The starting design is an antibody Fv that sits across the strands and neighboring loops of its target, a dinitrogenase iron-molybdenum cofactor biosynthesis protein from Thermodesulfobacteriota. All structures and binding outcomes here are computed predictions, not assay results.

Target: MATGPDAADPGIAHFPTPRRYTMRIAIASTDGKSVNEHFGRTLQFWIYDLGPDGVRFVAARPVTPLSTGDPHHPFDEGRFAGIAEAIEDCRRVYCARIGDRPAAELAARGIEVVVQPGPLPAAP

Starting design: VH: EVQLVESGGGLVQPGGSLRLSCAASGFTVNDNGMTWVRQAPGKGLEWVSYIPNGVNVTYYADSVKGRFTISRDNSKNTLYLQMNSLRAEDTAVYYCARIQIIGFFFPFDVWGQGTLVTVSS VL: DIQMTQSPSSLSASVGDRVTITCQASQDINVFLNWYQQKPGKAPKLLIYDASKLQTGVPSRFSGSGSGTDFTFTISSLQPEDIATYYCQQTFKLPYTFGQGTKVEIK

Folding the sequences together gives this model.
Amino acid sequence: MATGPDAADPGIAHFPTPRRYTMRIAIASTDGKSVNEHFGRTLQFWIYDLGPDGVRFVAARPVTPLSTGDPHHPFDEGRFAGIAEAIEDCRRVYCARIGDRPAAELAARGIEVVVQPGPLPAAP
Amino acid sequence: EVQLVESGGGLVQPGGSLRLSCAASGFTVNDNGMTWVRQAPGKGLEWVSYIPNGVNVTYYADSVKGRFTISRDNSKNTLYLQMNSLRAEDTAVYYCARIQIIGFFFPFDVWGQGTLVTVSS
Amino acid sequence: DIQMTQSPSSLSASVGDRVTITCQASQDINVFLNWYQQKPGKAPKLLIYDASKLQTGVPSRFSGSGSGTDFTFTISSLQPEDIATYYCQQTFKLPYTFGQGTKVEIK
Repeated sequence: MATGPDAADPGIAHFPTPRRYTMRIAIASTDGKSVNEHFGRTLQFWIYDLGPDGVRFVAARPVTPLSTGDPHHPFDEGRFAGIAEAIEDCRRVYCARIGDRPAAELAARGIEVVVQPGPLPAAP
Repeated sequence: EVQLVESGGGLVQPGGSLRLSCAASGFTVNDNGMTWVRQAPGKGLEWVSYIPNGVNVTYYADSVKGRFTISRDNSKNTLYLQMNSLRAEDTAVYYCARIQIIGFFFPFDVWGQGTLVTVSS
Repeated sequence: DIQMTQSPSSLSASVGDRVTITCQASQDINVFLNWYQQKPGKAPKLLIYDASKLQTGVPSRFSGSGSGTDFTFTISSLQPEDIATYYCQQTFKLPYTFGQGTKVEIK
């Protein structure tokens, strides 16, 4: 879903953002309307830009989940790299939960982690 | 009543180590962002380190990376700052503070009283 | 790093005066700006968050405004207990930097 929480978009769209004035965020979500997914299990990240006039939907970016649900599966660097590429332009990732290792890998890339389940935060 | 109380400051020689503690009451440390901010004598405030709620990822000012470690012990509801390889420029009052995350906003809404760290020969 | 520059560095005013402090960010921080009061020998206290929102329990004589790079903090009628150093702080981007502070005195 690339055009907004209420609209279907069949493709992935990446829009340039004026980095000087805007914070880009990724949301681990099933519907783009709430932060309701574990970082490692989400099937997509919903991308928003925070600007002077509010929050603007950018794209929904499909990913291969980091976790398969097997607690004994070691950290998959290849799967993480794919996820990191999908959100590389984001300053923050909002998720309902995240493991310590993926969170550390995001921090090493300058991506802030926010664990805050619930409705998409209101625009400034 | 929400409260933060720091302890563990003192006099230490350059190259030494100290561990600061910040005991929280009236709220759960793991449900909030927690941070350390320092203030050298007669100077302004300098952000030092941050640990988000619900995960053990940590962030540091460049001046302390590799030397300081922020952590929490949820069973004791306590935040820590392990300070290694201390330098004279680390001399400051160290405050812990709570970051109450409100959507996109990160107010440092509760502060402890501070604990003095003096690094001197 | 985002540099926060306060003006003036210090000021003296009479009780009842309107006091204005400015804070300028080196890049656009939207409204992600906090104001703190620090009385001598005490910890900082949050007064204003989100550039303009008054923290619970803070007197209404304190206010903030601005967005982008230019922010203003105002005390509408200075009181003796307002002697303090005031700091702005951005939380738009790590590291969460503070301004250098503005010392307010009663003359």

HC and LC mark the antibody's heavy and light chains, each numbered sequentially. CDR-H3 reaches into a hydrophobic pocket, CDR-H2 meets a helix and a strand edge, and the LC loops lie near target M23, R92 and E112.

What does LC N30R do in CDR-L1, where the asparagine only grazes target L50, G51, P52 and P124? The calculation strongly disfavors it, and the start remains the running best. The arginine touches target Y21 and G51 and hydrogen-bonds to the Y21 backbone, while HC F104 loses target P124. Placing a charge on this largely nonpolar surface may cost more than the bond returns.

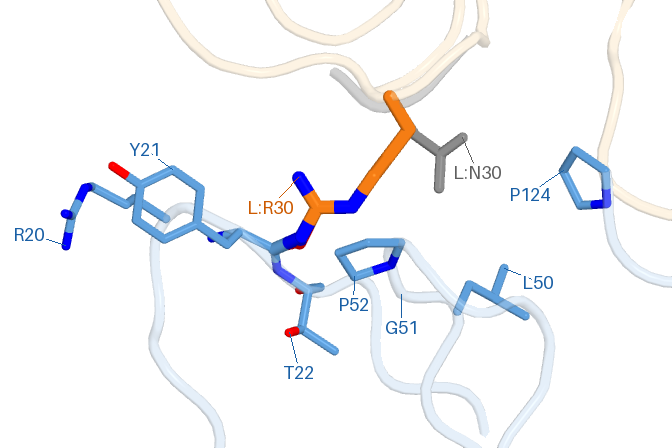
LC N30R near target Y21, G51 and P52, with the old side chain gray, the new one orange and target residues blue. Dashes in these pictures mark polar contacts in a single prediction; a bond that most other predictions lack is treated as absent in the text.

How does HC F104Y + LC K93I fare? HC F104 fills the pocket lined by target I25, L50, V55, Y94 and P121, and LC K93 rests against target R91. The pair ranks about level with the running best and is not kept. The tyrosine retains the core pocket contacts and hydrogen-bonds to the target P121 backbone, while the isoleucine still meets target R91. Both seem to do much the same job as their predecessors.

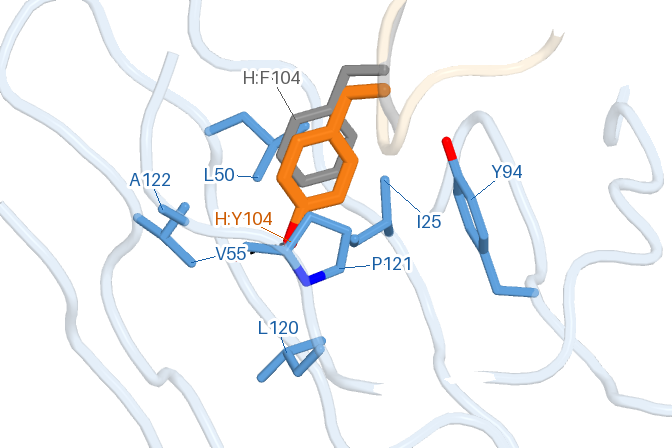
HC F104Y among target I25, L50, V55, Y94 and P121.

What follows from HC N56K, at a CDR-H2 asparagine that hydrogen-bonds to target D100 through both backbone and side chain? The design ranks worse. Lysine still touches the aspartate, but both bonds disappear, as does the one from HC Y59 to target V113. Short, well-placed polar groups probably matter more here than an opposite charge.

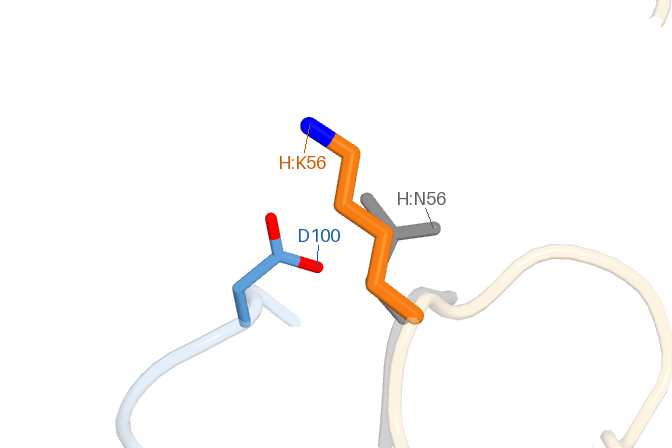
HC N56K beside target D100.

What about HC F104H + LC L94V, which changes the pocket phenylalanine and a CDR-L3 leucine that leans on target E112 and bonds to it through the backbone? This trial ranks far worse. Histidine bonds to the target P121 backbone but otherwise contacts only target L50, and valine keeps just the backbone bond. The smaller, more polar ring likely fills the pocket poorly, though either edit may contribute.

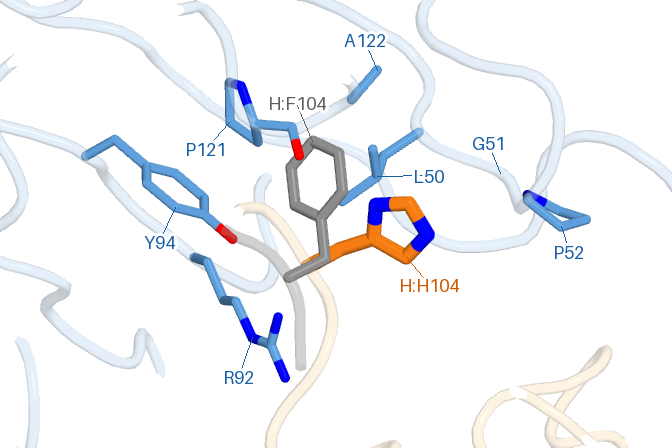
HC F104H with target L50, Y94 and P121.

Where does HC F106I + LC L94V land, given that the phenylalanine lies against target R92 and the leucine against target E112? It is disfavored by the calculation. Isoleucine scarcely reaches target R92, valine touches target E112 without the backbone bond, and CDR-H3's backbone bonds rearrange. A flat ring may suit the arginine better than a branched chain, but this trial cannot separate the edits.

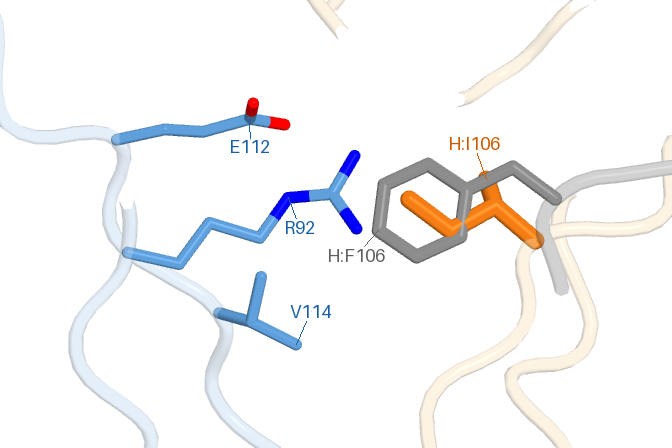
HC F106I near target R92, E112 and V114.

What happens with LC N30W + LC K53R? The asparagine only skims the target surface around G51, and the CDR-L2 lysine has no lasting contact. The pair ranks better and becomes the running best. Tryptophan spreads over target L50, G51, P52 and P124, while the arginine just brushes P124. Covering this nonpolar patch is the likelier source of the gain, although neither edit is tested alone.

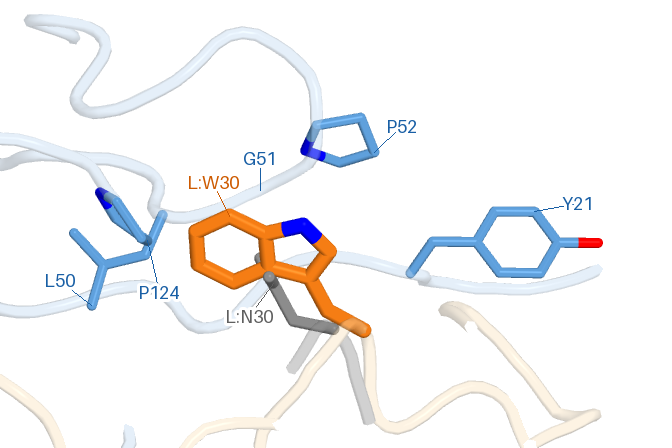
LC N30W with target L50, G51, P52 and P124.

How does the calculation treat HC F106E, which replaces the ring lying against target R92? The result ranks worse than the running best. Glutamate forms a salt bridge with that arginine but also sits close to the negative target E112. Repulsion and the loss of the ring, which the isoleucine variant also lacks, probably outweigh the new pairing.

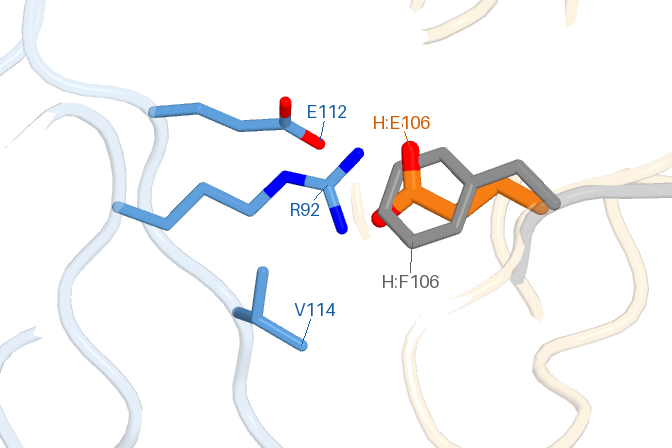
HC F106E beside target R92 and E112.

What comes of HC Y59R + LC D50S? The CDR-H2 tyrosine contacts target A107 and E112 and bonds to the target V113 backbone, while the CDR-L2 aspartate hardly reaches target P124. The calculation disfavors the pair. Arginine retains only a glancing contact with target A107, and serine stays as peripheral as the aspartate. Losing the tyrosine's fit and hydrogen bond is the more plausible cause.

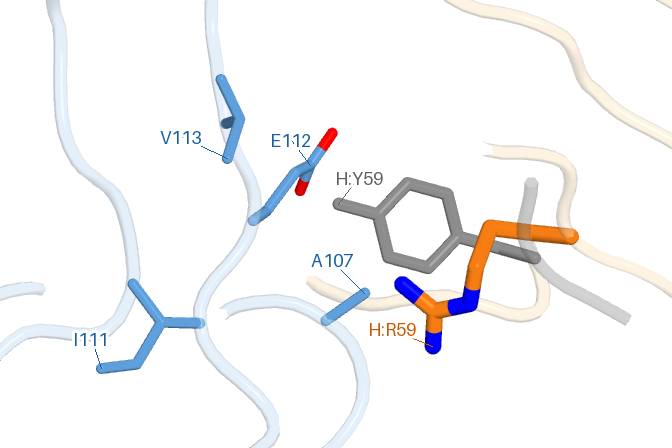
HC Y59R near target A107, E112 and V113.

How does LC D28G + LC F92Y compare, when the aspartate touches target Y21 and the CDR-L3 phenylalanine covers target T22, M23 and R91? The ranking is essentially unchanged, so the running best stays. Glycine nearly lets go of target Y21, while tyrosine keeps target M23 and R91 and bonds to the target T22 backbone. The edits may each be neutral, or they may cancel.

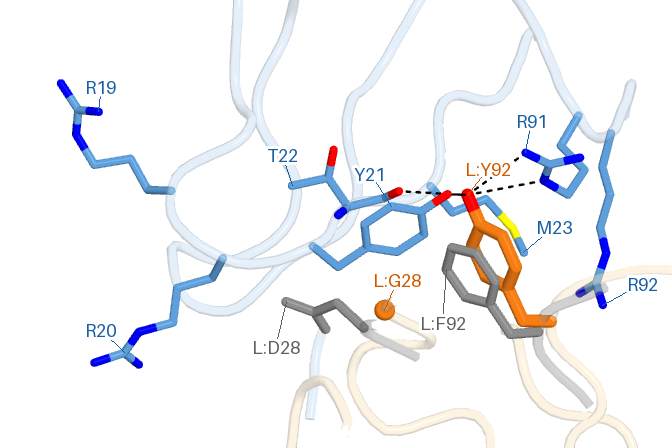
LC D28G + LC F92Y with target Y21, T22, M23 and R91.

What is the effect of HC F104G + LC Y96F, at the pocket phenylalanine and a CDR-L3 tyrosine that hydrogen-bonds to target E112? The design ranks far worse. It cannot be placed reliably on the target, so there are no new contacts to interpret. On chemical grounds, glycine would leave the pocket empty and phenylalanine would lack the bonding hydroxyl.

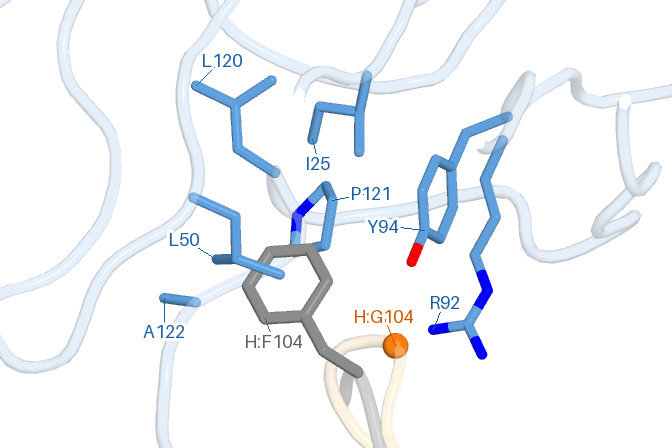
HC F104G with target I25, L50, Y94 and P121.

How does HC N56L + LC T91A turn out? The asparagine hydrogen-bonds to target D100, and the CDR-L3 threonine bonds through its backbone to target R92. This combination is strongly disfavored. Both backbone bonds survive, but leucine offers the aspartate no side-chain bond, and HC V55 loses target I98 and V115. A nonpolar group against the carboxylate is a likely penalty, though the alanine may add to it.

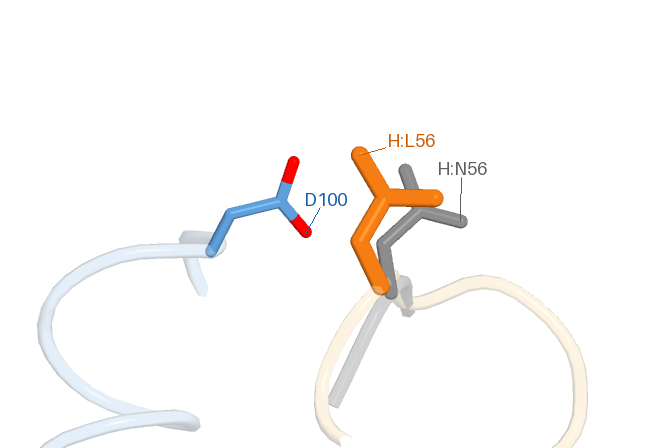
HC N56L beside target D100.

What does LC F32W change, at a CDR-L1 ring resting on target M23? It ranks worse. The new tryptophan keeps that contact and reaches target L50, but LC W30 loses its own contact with that leucine. The two bulky rings may be competing for the same space.

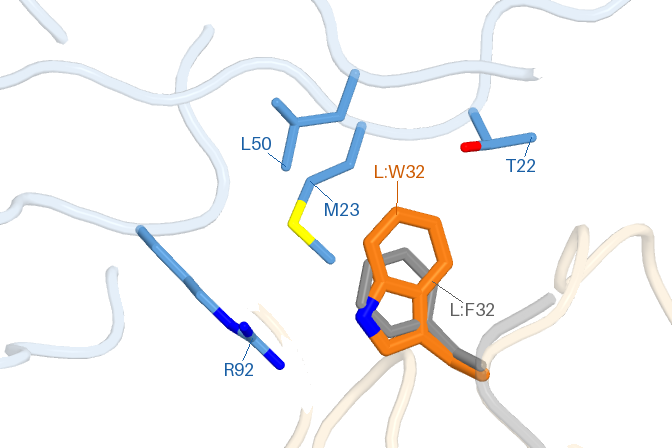
LC F32W near target M23 and L50.

And what of LC F92W, where the phenylalanine lies over target T22, M23 and R91? The calculation favors this edit, and it joins the running best. Tryptophan holds those contacts and extends to target Y21, while HC G103 gains a backbone bond to target Q116. This site apparently has room for a broader ring to cover more surface.

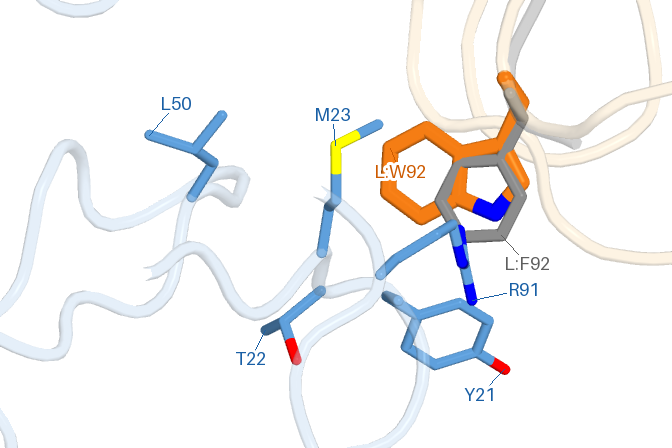
LC F92W with target Y21, T22, M23 and R91.

Where does HC Y50N + HC V57A rank? In CDR-H2, the tyrosine only brushes target E112, and the valine sits against target A103. The pair ranks better and is carried forward. Asparagine makes no consistent contact, alanine touches both target A103 and V113, and HC Y59 gains a bond to the target I111 backbone. Less bulk may let the loop settle closer, though neither edit can be credited alone.

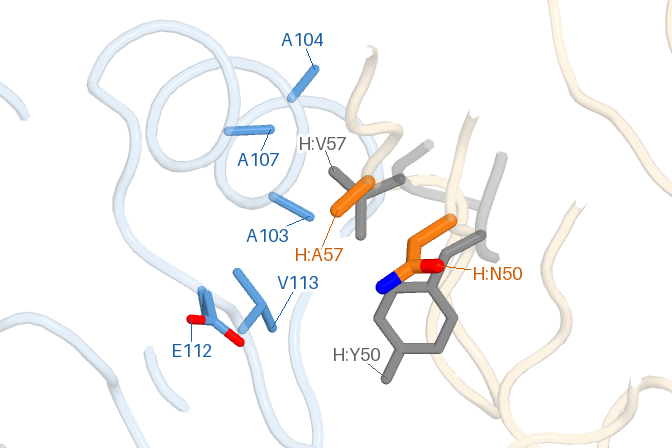
HC Y50N + HC V57A near target A103, E112 and V113.

What results from HC N56H + LC W30R, replacing the asparagine bonded to target D100 and the tryptophan over target L50, G51, P52 and P124? The design ranks worse and is set aside. Histidine keeps the backbone bond but not the side-chain one, and arginine gives up target L50 and P124. Both losses plausibly count, in line with earlier trials at these positions.

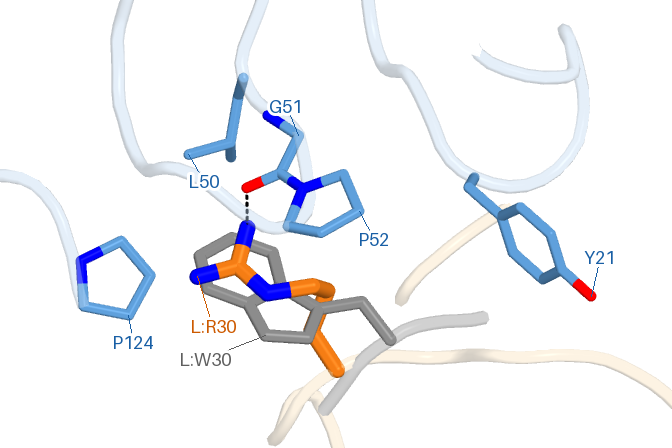
LC W30R with target L50, G51, P52 and P124.

The overall best design carries HC Y50N + HC V57A + LC N30W + LC K53R + LC F92W. It ranks far better than the start, and its interface is predicted with confidence.

Final design: VH: EVQLVESGGGLVQPGGSLRLSCAASGFTVNDNGMTWVRQAPGKGLEWVSNIPNGVNATYYADSVKGRFTISRDNSKNTLYLQMNSLRAEDTAVYYCARIQIIGFFFPFDVWGQGTLVTVSS VL: DIQMTQSPSSLSASVGDRVTITCQASQDIWVFLNWYQQKPGKAPKLLIYDASRLQTGVPSRFSGSGSGTDFTFTISSLQPEDIATYYCQQTWKLPYTFGQGTKVEIK

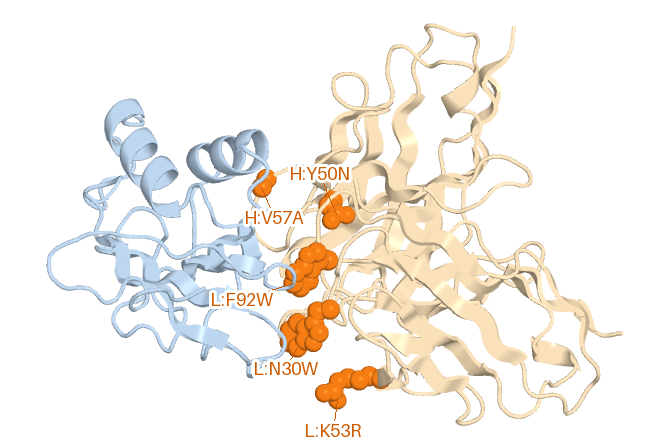
The whole final complex, with the target pale blue, the binder pale orange and side chains that differ from the start as orange spheres.

Against this target, the predictions favor aromatic cover supported by well-placed hydrogen bonds. The pocket calls for phenylalanine at HC 104, with tyrosine apparently tolerated. Tryptophan suits LC 30 and LC 92, while phenylalanine is the preferred residue tried at LC 32 and HC 106. The favored polar contacts come from HC N56 to target D100, HC Y59 to the target backbone, and probably LC Y96 to target E112. Smaller side chains at HC 50 and HC 57 are favored as a pair.

The predictions argue against shrinking the pocket residue, crowding CDR-L1 with a second tryptophan, or trading a fitted ring or hydrogen bond for a charge, even when an opposite charge lies nearby.